# Recognizing a Helix and a Strand Edge on Migration and Invasion Enhancer 1

A helix lying beside an exposed strand poses two chemical problems. The strand offers backbone hydrogen bonds that require close alignment, while the helix presents a mixture of polar and hydrophobic side chains. A nanobody (VHH) faces both on its target, Migration and invasion enhancer 1.

Target sequence: MVKVEVEYCGTCNFSGQCQLLRQFLLASNPDLEVSCRQGRRGSFEVAIDGQLVHSKLSSLAFPQHASVLDQVQRAQRGESVNTVREEPIKDCILM

Starting nanobody: QVQLQESGGGLVQPGGSLRLSCAASGYTSSNGWMNWVRQAPGEGREWVSGIMLSDGSTYYADSVKGRFTIARDNVKNTLYLLMDSLKSDDTAVYYCAREYETDDPGTYRPYWGQGTQVTVSS

This is the structural model for those sequences.
Amino acid sequence: MVKVEVEYCGTCNFSGQCQLLRQFLLASNPDLEVSCRQGRRGSFEVAIDGQLVHSKLSSLAFPQHASVLDQVQRAQRGESVNTVREEPIKDCILM
Amino acid sequence: QVQLQESGGGLVQPGGSLRLSCAASGYTSSNGWMNWVRQAPGEGREWVSGIMLSDGSTYYADSVKGRFTIARDNVKNTLYLLMDSLKSDDTAVYYCAREYETDDPGTYRPYWGQGTQVTVSS
């Protein structure tokens, strides 16, 4: 079972961002585990089976949900995962 | 544990309508999503529609937008999918789904109902 782990900044109020990503991934994939865990300030770090695919600490952006799903599907096929595409910063206002 | 039971499927002609129901029982939280997902024979599961439990926001896959309507009756704890203008490629088993938190706090997995068959054929 592929595991998606998200570290997010609780004081930044990023728990909602994790809930949205979690919902998107779990709606389409019955053989997937998603965890949202509070961590470092400014964080929104996404790992798939222990491999980091997105870092808000590095990129300052949130990940594109469809790109995260693409990498989850690659992991489910036994393929290596890659860094996901980022959301433009101004687009996250309505997500 | 939460239990999900779908109903309302059946045989319908193209252009017809159906209303699916999903009765949820057991303890539920006010957060998260409830979803409709479908699976046609020999294919993977396809997300159809979702509703956020906290604010009632609704979302639809492009393939069903404008034809399907998701709704929830919070009093009856029942999720509905109103399907209009049905096409043959809407034929599938339709599942109600909900995320649940495991024994590891913050970790979530999907929980599925048994499914209800929708068949659209002339």

All structures here are modeled, and every effect on binding is a prediction rather than a measurement.

Initially, the binder's Gly106 and Tyr108, in the CDR3 loop, pair backbone to backbone with target Cys36 and Val34. Binder Glu99 and Arg109 form salt bridges with target Arg22 and Glu33, while CDR1 meets the helix. Each candidate is compared with its parent, the best design so far.

## Candidate 1

With N31T, M52L and L53N, the nanobody underperforms badly in silico. None of these CDR1 and CDR2 residues steadily touches the target in the parent, so contacts do not explain why the candidate cannot be placed reliably.

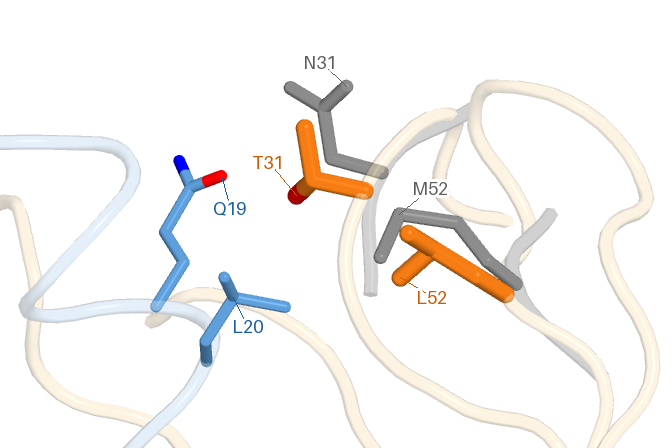
M52L and N31T overlaid on the parent's pose near target Gln19 and Leu20, with old side chains gray, new ones orange and target residues blue. These views use one predicted model apiece and draw its polar contacts as dashes; the discussion ignores those that don't recur across predictions.

## Candidate 2

E99Q, G106T, T107Y and Y108E give a candidate far inferior by the score. No dependable complex emerges. Gln99 lacks the charge that paired with target Arg22, and Glu108 lacks the ring that lay against it, so weaker recognition of this arginine is one possible cause.

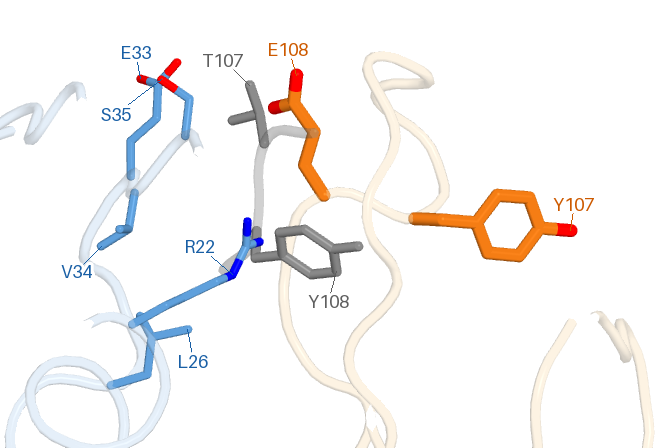
Y108E and T107Y near target Arg22, Glu33, Val34 and Ser35.

## Candidate 3

The combination E99T, T107S and Y108R also underperforms greatly in silico. Its placement is uncertain, but it removes the acidic partner of target Arg22 and introduces a positive charge nearby, which may cause repulsion.

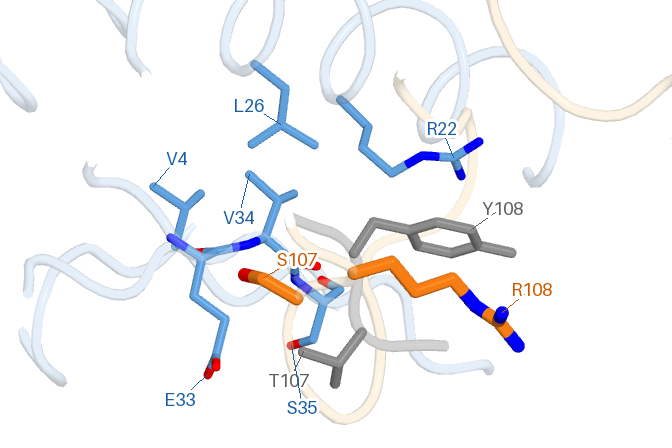
T107S and Y108R overlaid on the parent's pose near target Arg22, Glu33 and Ser35.

## Candidate 4

T107Y, R109Y and P110S leave the design far inferior by the score. In the parent, Thr107 and Arg109 meet target Glu33, and Pro110 rests on target Leu26 and Pro30. Added bulk and lost charge may disturb this stretch, although no reliable model shows how.

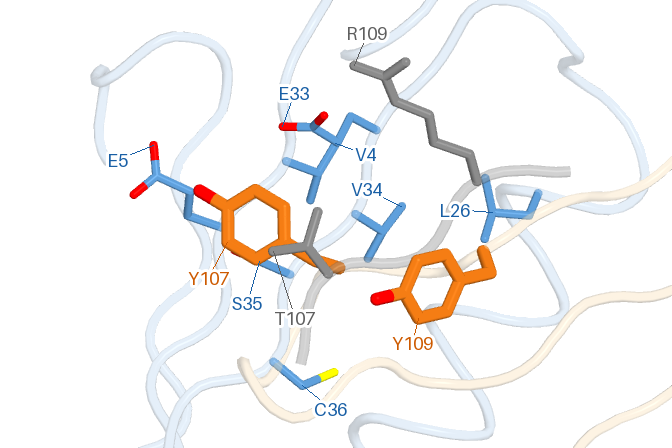
T107Y and R109Y overlaid on the parent's pose near target Glu33, Val34 and Ser35.

## Candidate 5

Carrying W33Y, P105E and T107V, this candidate underperforms severely in silico. The parent's Trp33 lies against target Gln23 and hydrogen-bonds to it, while Thr107 meets the polar target residues Glu33 and Ser35. Tyrosine and valine may fit these places poorly, but the complex is too uncertain to tell.

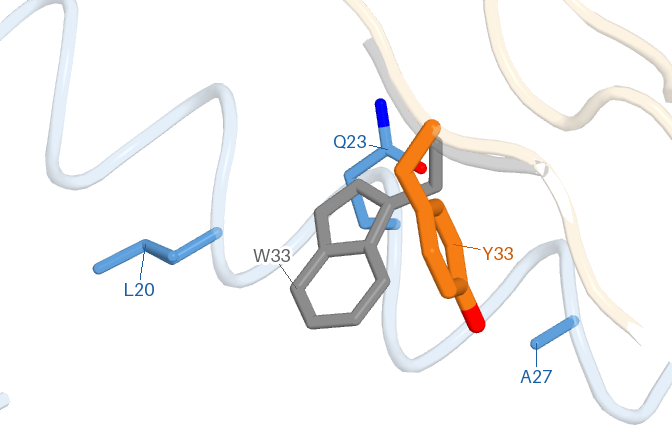
W33Y overlaid on the parent's pose near target Leu20, Gln23 and Ala27.

## Candidate 6

M52L, L53N and P110A yield a design far superior by the score, and it becomes the parent. Binder positions 52 and 53 still make no lasting contact. Ala110 only grazes target Leu26 and Pro30, where proline sat firmly, but binder Glu99 now packs against target Arg22 and Leu26, and framework Trp112 reaches target Ala27.

Removing the rigid proline ring may let its neighbors settle against the helix. Candidate 1 shares both CDR2 substitutions, which points toward P110A without isolating it.

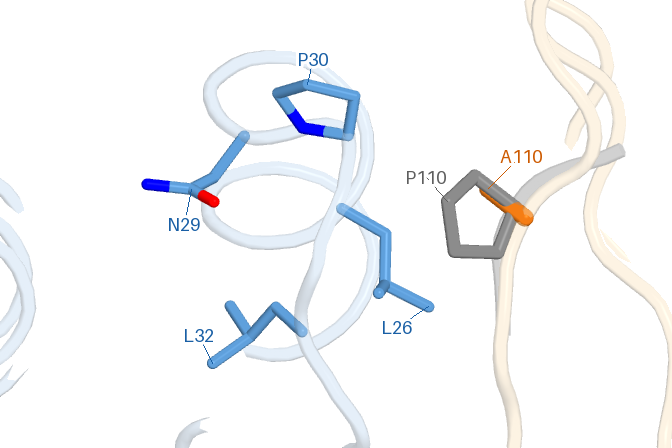
P110A near target Leu26, Pro30 and Leu32.

## Candidate 7

Against the new parent, W33L, G106V, T107S and Y108N underperform heavily in silico. Binder rings that covered target Gln23 and Arg22 are removed, and branched valine replaces the strand-pairing glycine. Any of these could account for the lack of a credible complex.

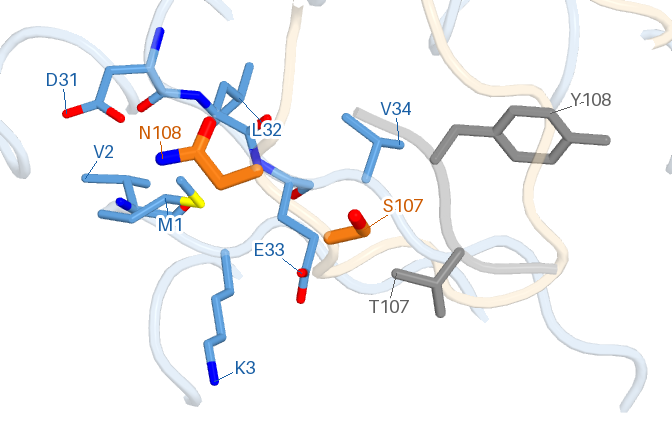
Y108N and T107S overlaid on the parent's pose near target Lys3, Glu33 and Val34.

## Candidate 8

The candidate with D104N, G106R and Y108F is far inferior by the score and has no trustworthy pose. Neutral Asn104 cannot keep the parent's salt bridge to target Arg37, and a long arginine may obstruct backbone pairing with target Cys36.

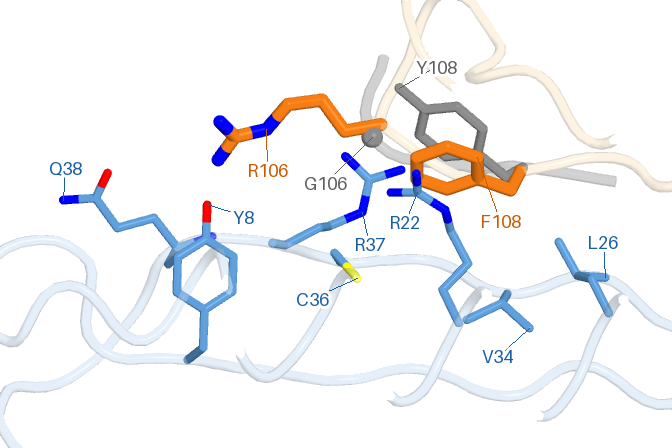
Y108F and G106R overlaid on the parent's pose near target Arg22, Val34, Cys36 and Arg37.

## Candidate 9

Together, W33T, N35S, G106V and R109H underperform by a wide margin in silico. The binder side chains facing target Gln23 and Ala27 shrink, Gly106 gains bulk, and mostly neutral histidine replaces the partner of target Glu33. Both helix and strand contacts may suffer, though the geometry remains unresolved.

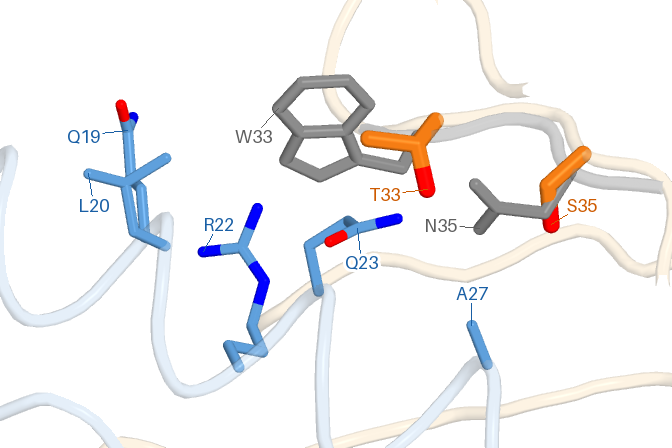
W33T and N35S overlaid on the parent's pose near target Gln23 and Ala27.

## Candidate 10

W33Y, N53D, S57T and P105D prove far inferior by the score, with no convincing placement. In the parent, Trp33 touches target Gln23, Pro105 hydrogen-bonds through its backbone to target Arg37, and both CDR2 residues lack steady contacts. Losing proline may loosen the loop that presents that bond.

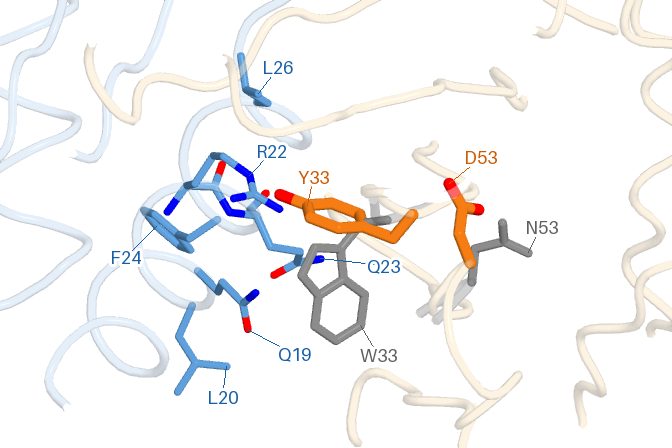
W33Y and N53D overlaid on the parent's pose near target Gln19, Leu20 and Gln23.

## Candidate 11

With G32L, N35P and G106L, the design underperforms sharply in silico and cannot be positioned reliably. Proline cannot reproduce the side-chain hydrogen bonding of Asn35, the parent's partner for target Gln23. Leucines in place of glycines may also crowd target Arg22 and Cys36.

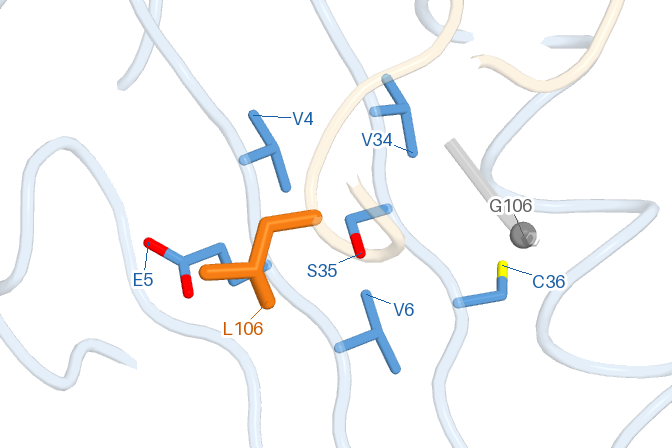
G106L overlaid on the parent's pose near target Val34, Ser35 and Cys36.

## Candidate 12

G32L, E99Q, G106K and Y108R make a candidate far inferior by the score. Its bound arrangement is uncertain. Removing the acid that paired with target Arg22 while adding two positive side chains plausibly conflicts with a surface that also carries Arg37.

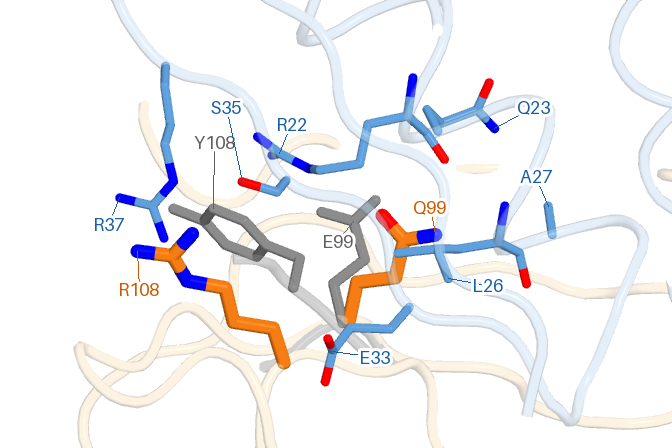
E99Q and Y108R overlaid on the parent's pose near target Arg22, Leu26 and Arg37.

## Candidate 13

The CDR1 substitutions N31T, W33A, M34S and N35Y outperform the parent in silico and are all carried forward. Ala33 still touches target Gln23, while Tyr35 packs against target Gln23 and Ala27, giving up asparagine's hydrogen bond. Binder positions 31 and 34 remain without steady contacts.

Elsewhere, framework Trp47 now hydrogen-bonds to target Gln23, and binder Leu52 meets target Gln19. Binder Asp104 gains a salt bridge to target Lys3 as Arg109 loses its bridge to target Glu33. Shrinking position 33 may make room for the ring at 35, so the substitutions may depend on one another.

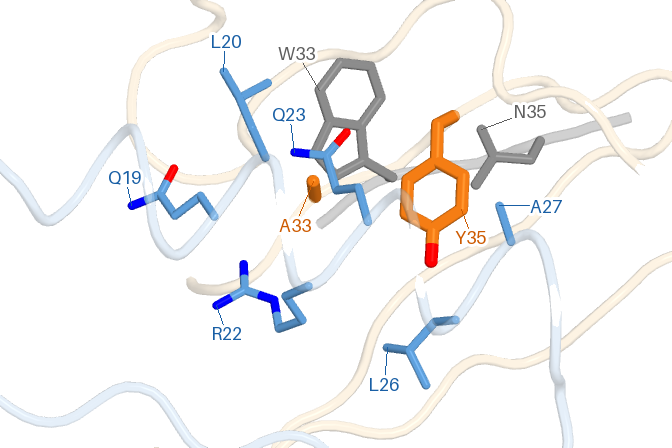
N35Y and W33A near target Gln19, Gln23 and Ala27.

## Candidate 14

Y35W, Y59V, D104R and T107N produce a design inferior by the score. Arg104 puts a positive charge beside target Lys3, where aspartate bridged both Lys3 and Arg37. Asn107 hydrogen-bonds to target Glu33 but loses threonine's contacts with target Ser35 and Arg37.

On the helix, binder Trp35 trades target Gln23 for Leu26, Val59 no longer reaches target Leu20, and Trp47 loses its hydrogen bond. Repulsion and poorer packing probably both contribute.

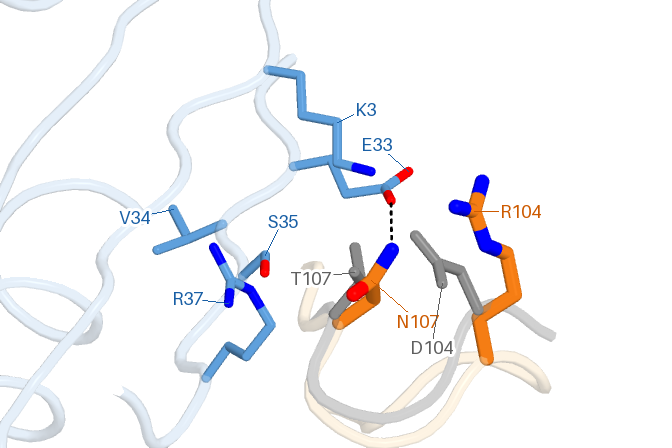
T107N and D104R near target Lys3, Glu33, Ser35 and Arg37.

## Candidate 15

A candidate bearing G50E, Y59F and G106A underperforms greatly in silico, yielding no reliable complex. Phenylalanine retains the ring that met target Leu20, so suspicion falls more on the binder's glycines, where added side chains may crowd target Gln23 or disturb pairing with target Cys36.

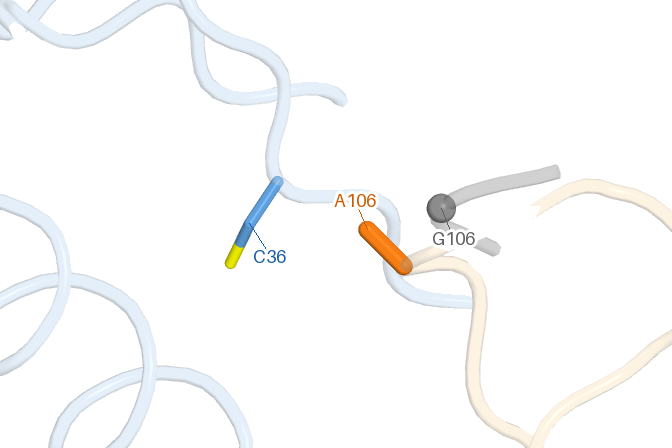
G106A beside target Cys36.

## Candidate 16

With Y35Q, L52Y, Y59L and T102R, the nanobody is inferior by the score. Binder Arg102 and Arg109 gain salt bridges to target Glu33, and Tyr52 hydrogen-bonds to target Gln23. However, binder positions 35, 52 and 59 release target Ala27, Gln19 and Leu20, respectively. The binder's Trp47 hydrogen bond and its Asp104 bridge to target Lys3 also disappear. The new polar contacts apparently do not repay these losses.

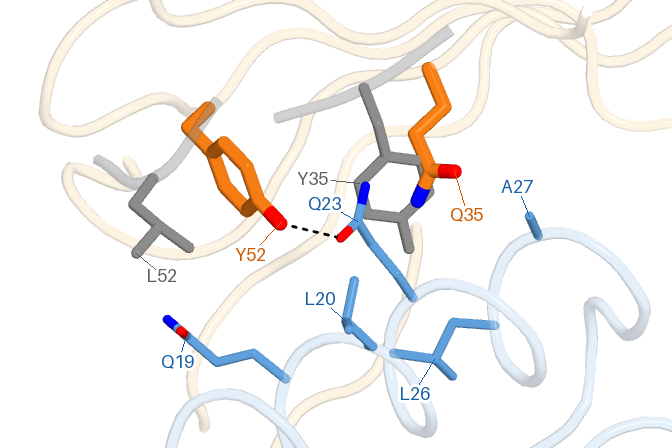
Y35Q and L52Y near target Gln19, Leu20, Gln23 and Ala27.

## Candidate 17

Y35N, N53D and P105D underperform by a large margin in silico, and the nanobody adopts a different pose. Asn35 touches target Gln23 but not Ala27, Asp105 loses the backbone bond to target Arg37, and Asp53 makes no steady contact. Asparagine served at position 35 alongside Trp33, so it may be too small beside Ala33.

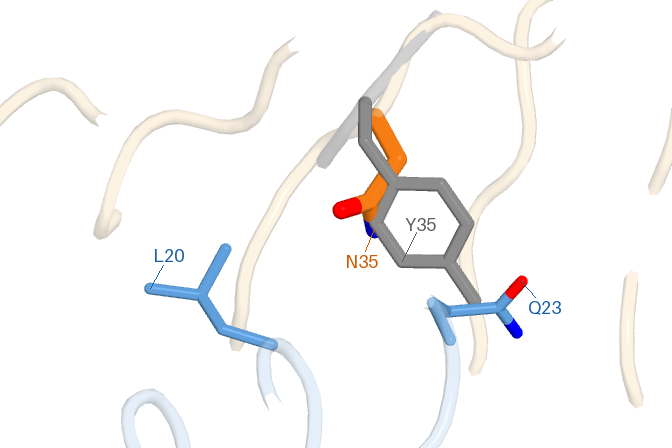
Y35N near target Leu20 and Gln23, with the parent overlaid on the new pose.

## What the target wants from a binder

Candidate 13 is the best design overall, far superior to the start by the score. It carries N31T, W33A, M34S, N35Y, M52L, L53N and P110A.

Final sequence: QVQLQESGGGLVQPGGSLRLSCAASGYTSSTGASYWVRQAPGEGREWVSGILNSDGSTYYADSVKGRFTIARDNVKNTLYLLMDSLKSDDTAVYYCAREYETDDPGTYRAYWGQGTQVTVSS

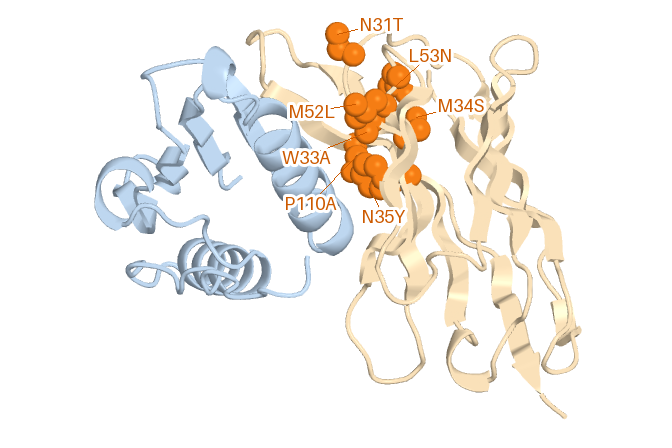
The final complex, with the target pale blue, the binder pale orange and side chains that differ from the start as orange spheres.

Along the strand, the predictions favor binder Gly106 and Tyr108 paired with the target backbone, supported by Pro105 and Thr107 hydrogen-bonding to target Arg37. They favor acids opposite the target's bases: binder Glu99 for Arg22, and binder Asp104 for Lys3 and Arg37.

Along the helix, they favor a small residue at binder position 33 with tyrosine at 35, surrounded by hydrophobic and aromatic packing from Trp47, Leu52, Tyr59 and Trp112. Alanine at 110 appears to leave room for this fit.

The predictions disfavor combinations that add a side chain at 106, replace Tyr108, remove either acid, or trade helix packing for salt bridges to target Glu33. Because the substitutions come in groups, each preference at a single position remains an inference.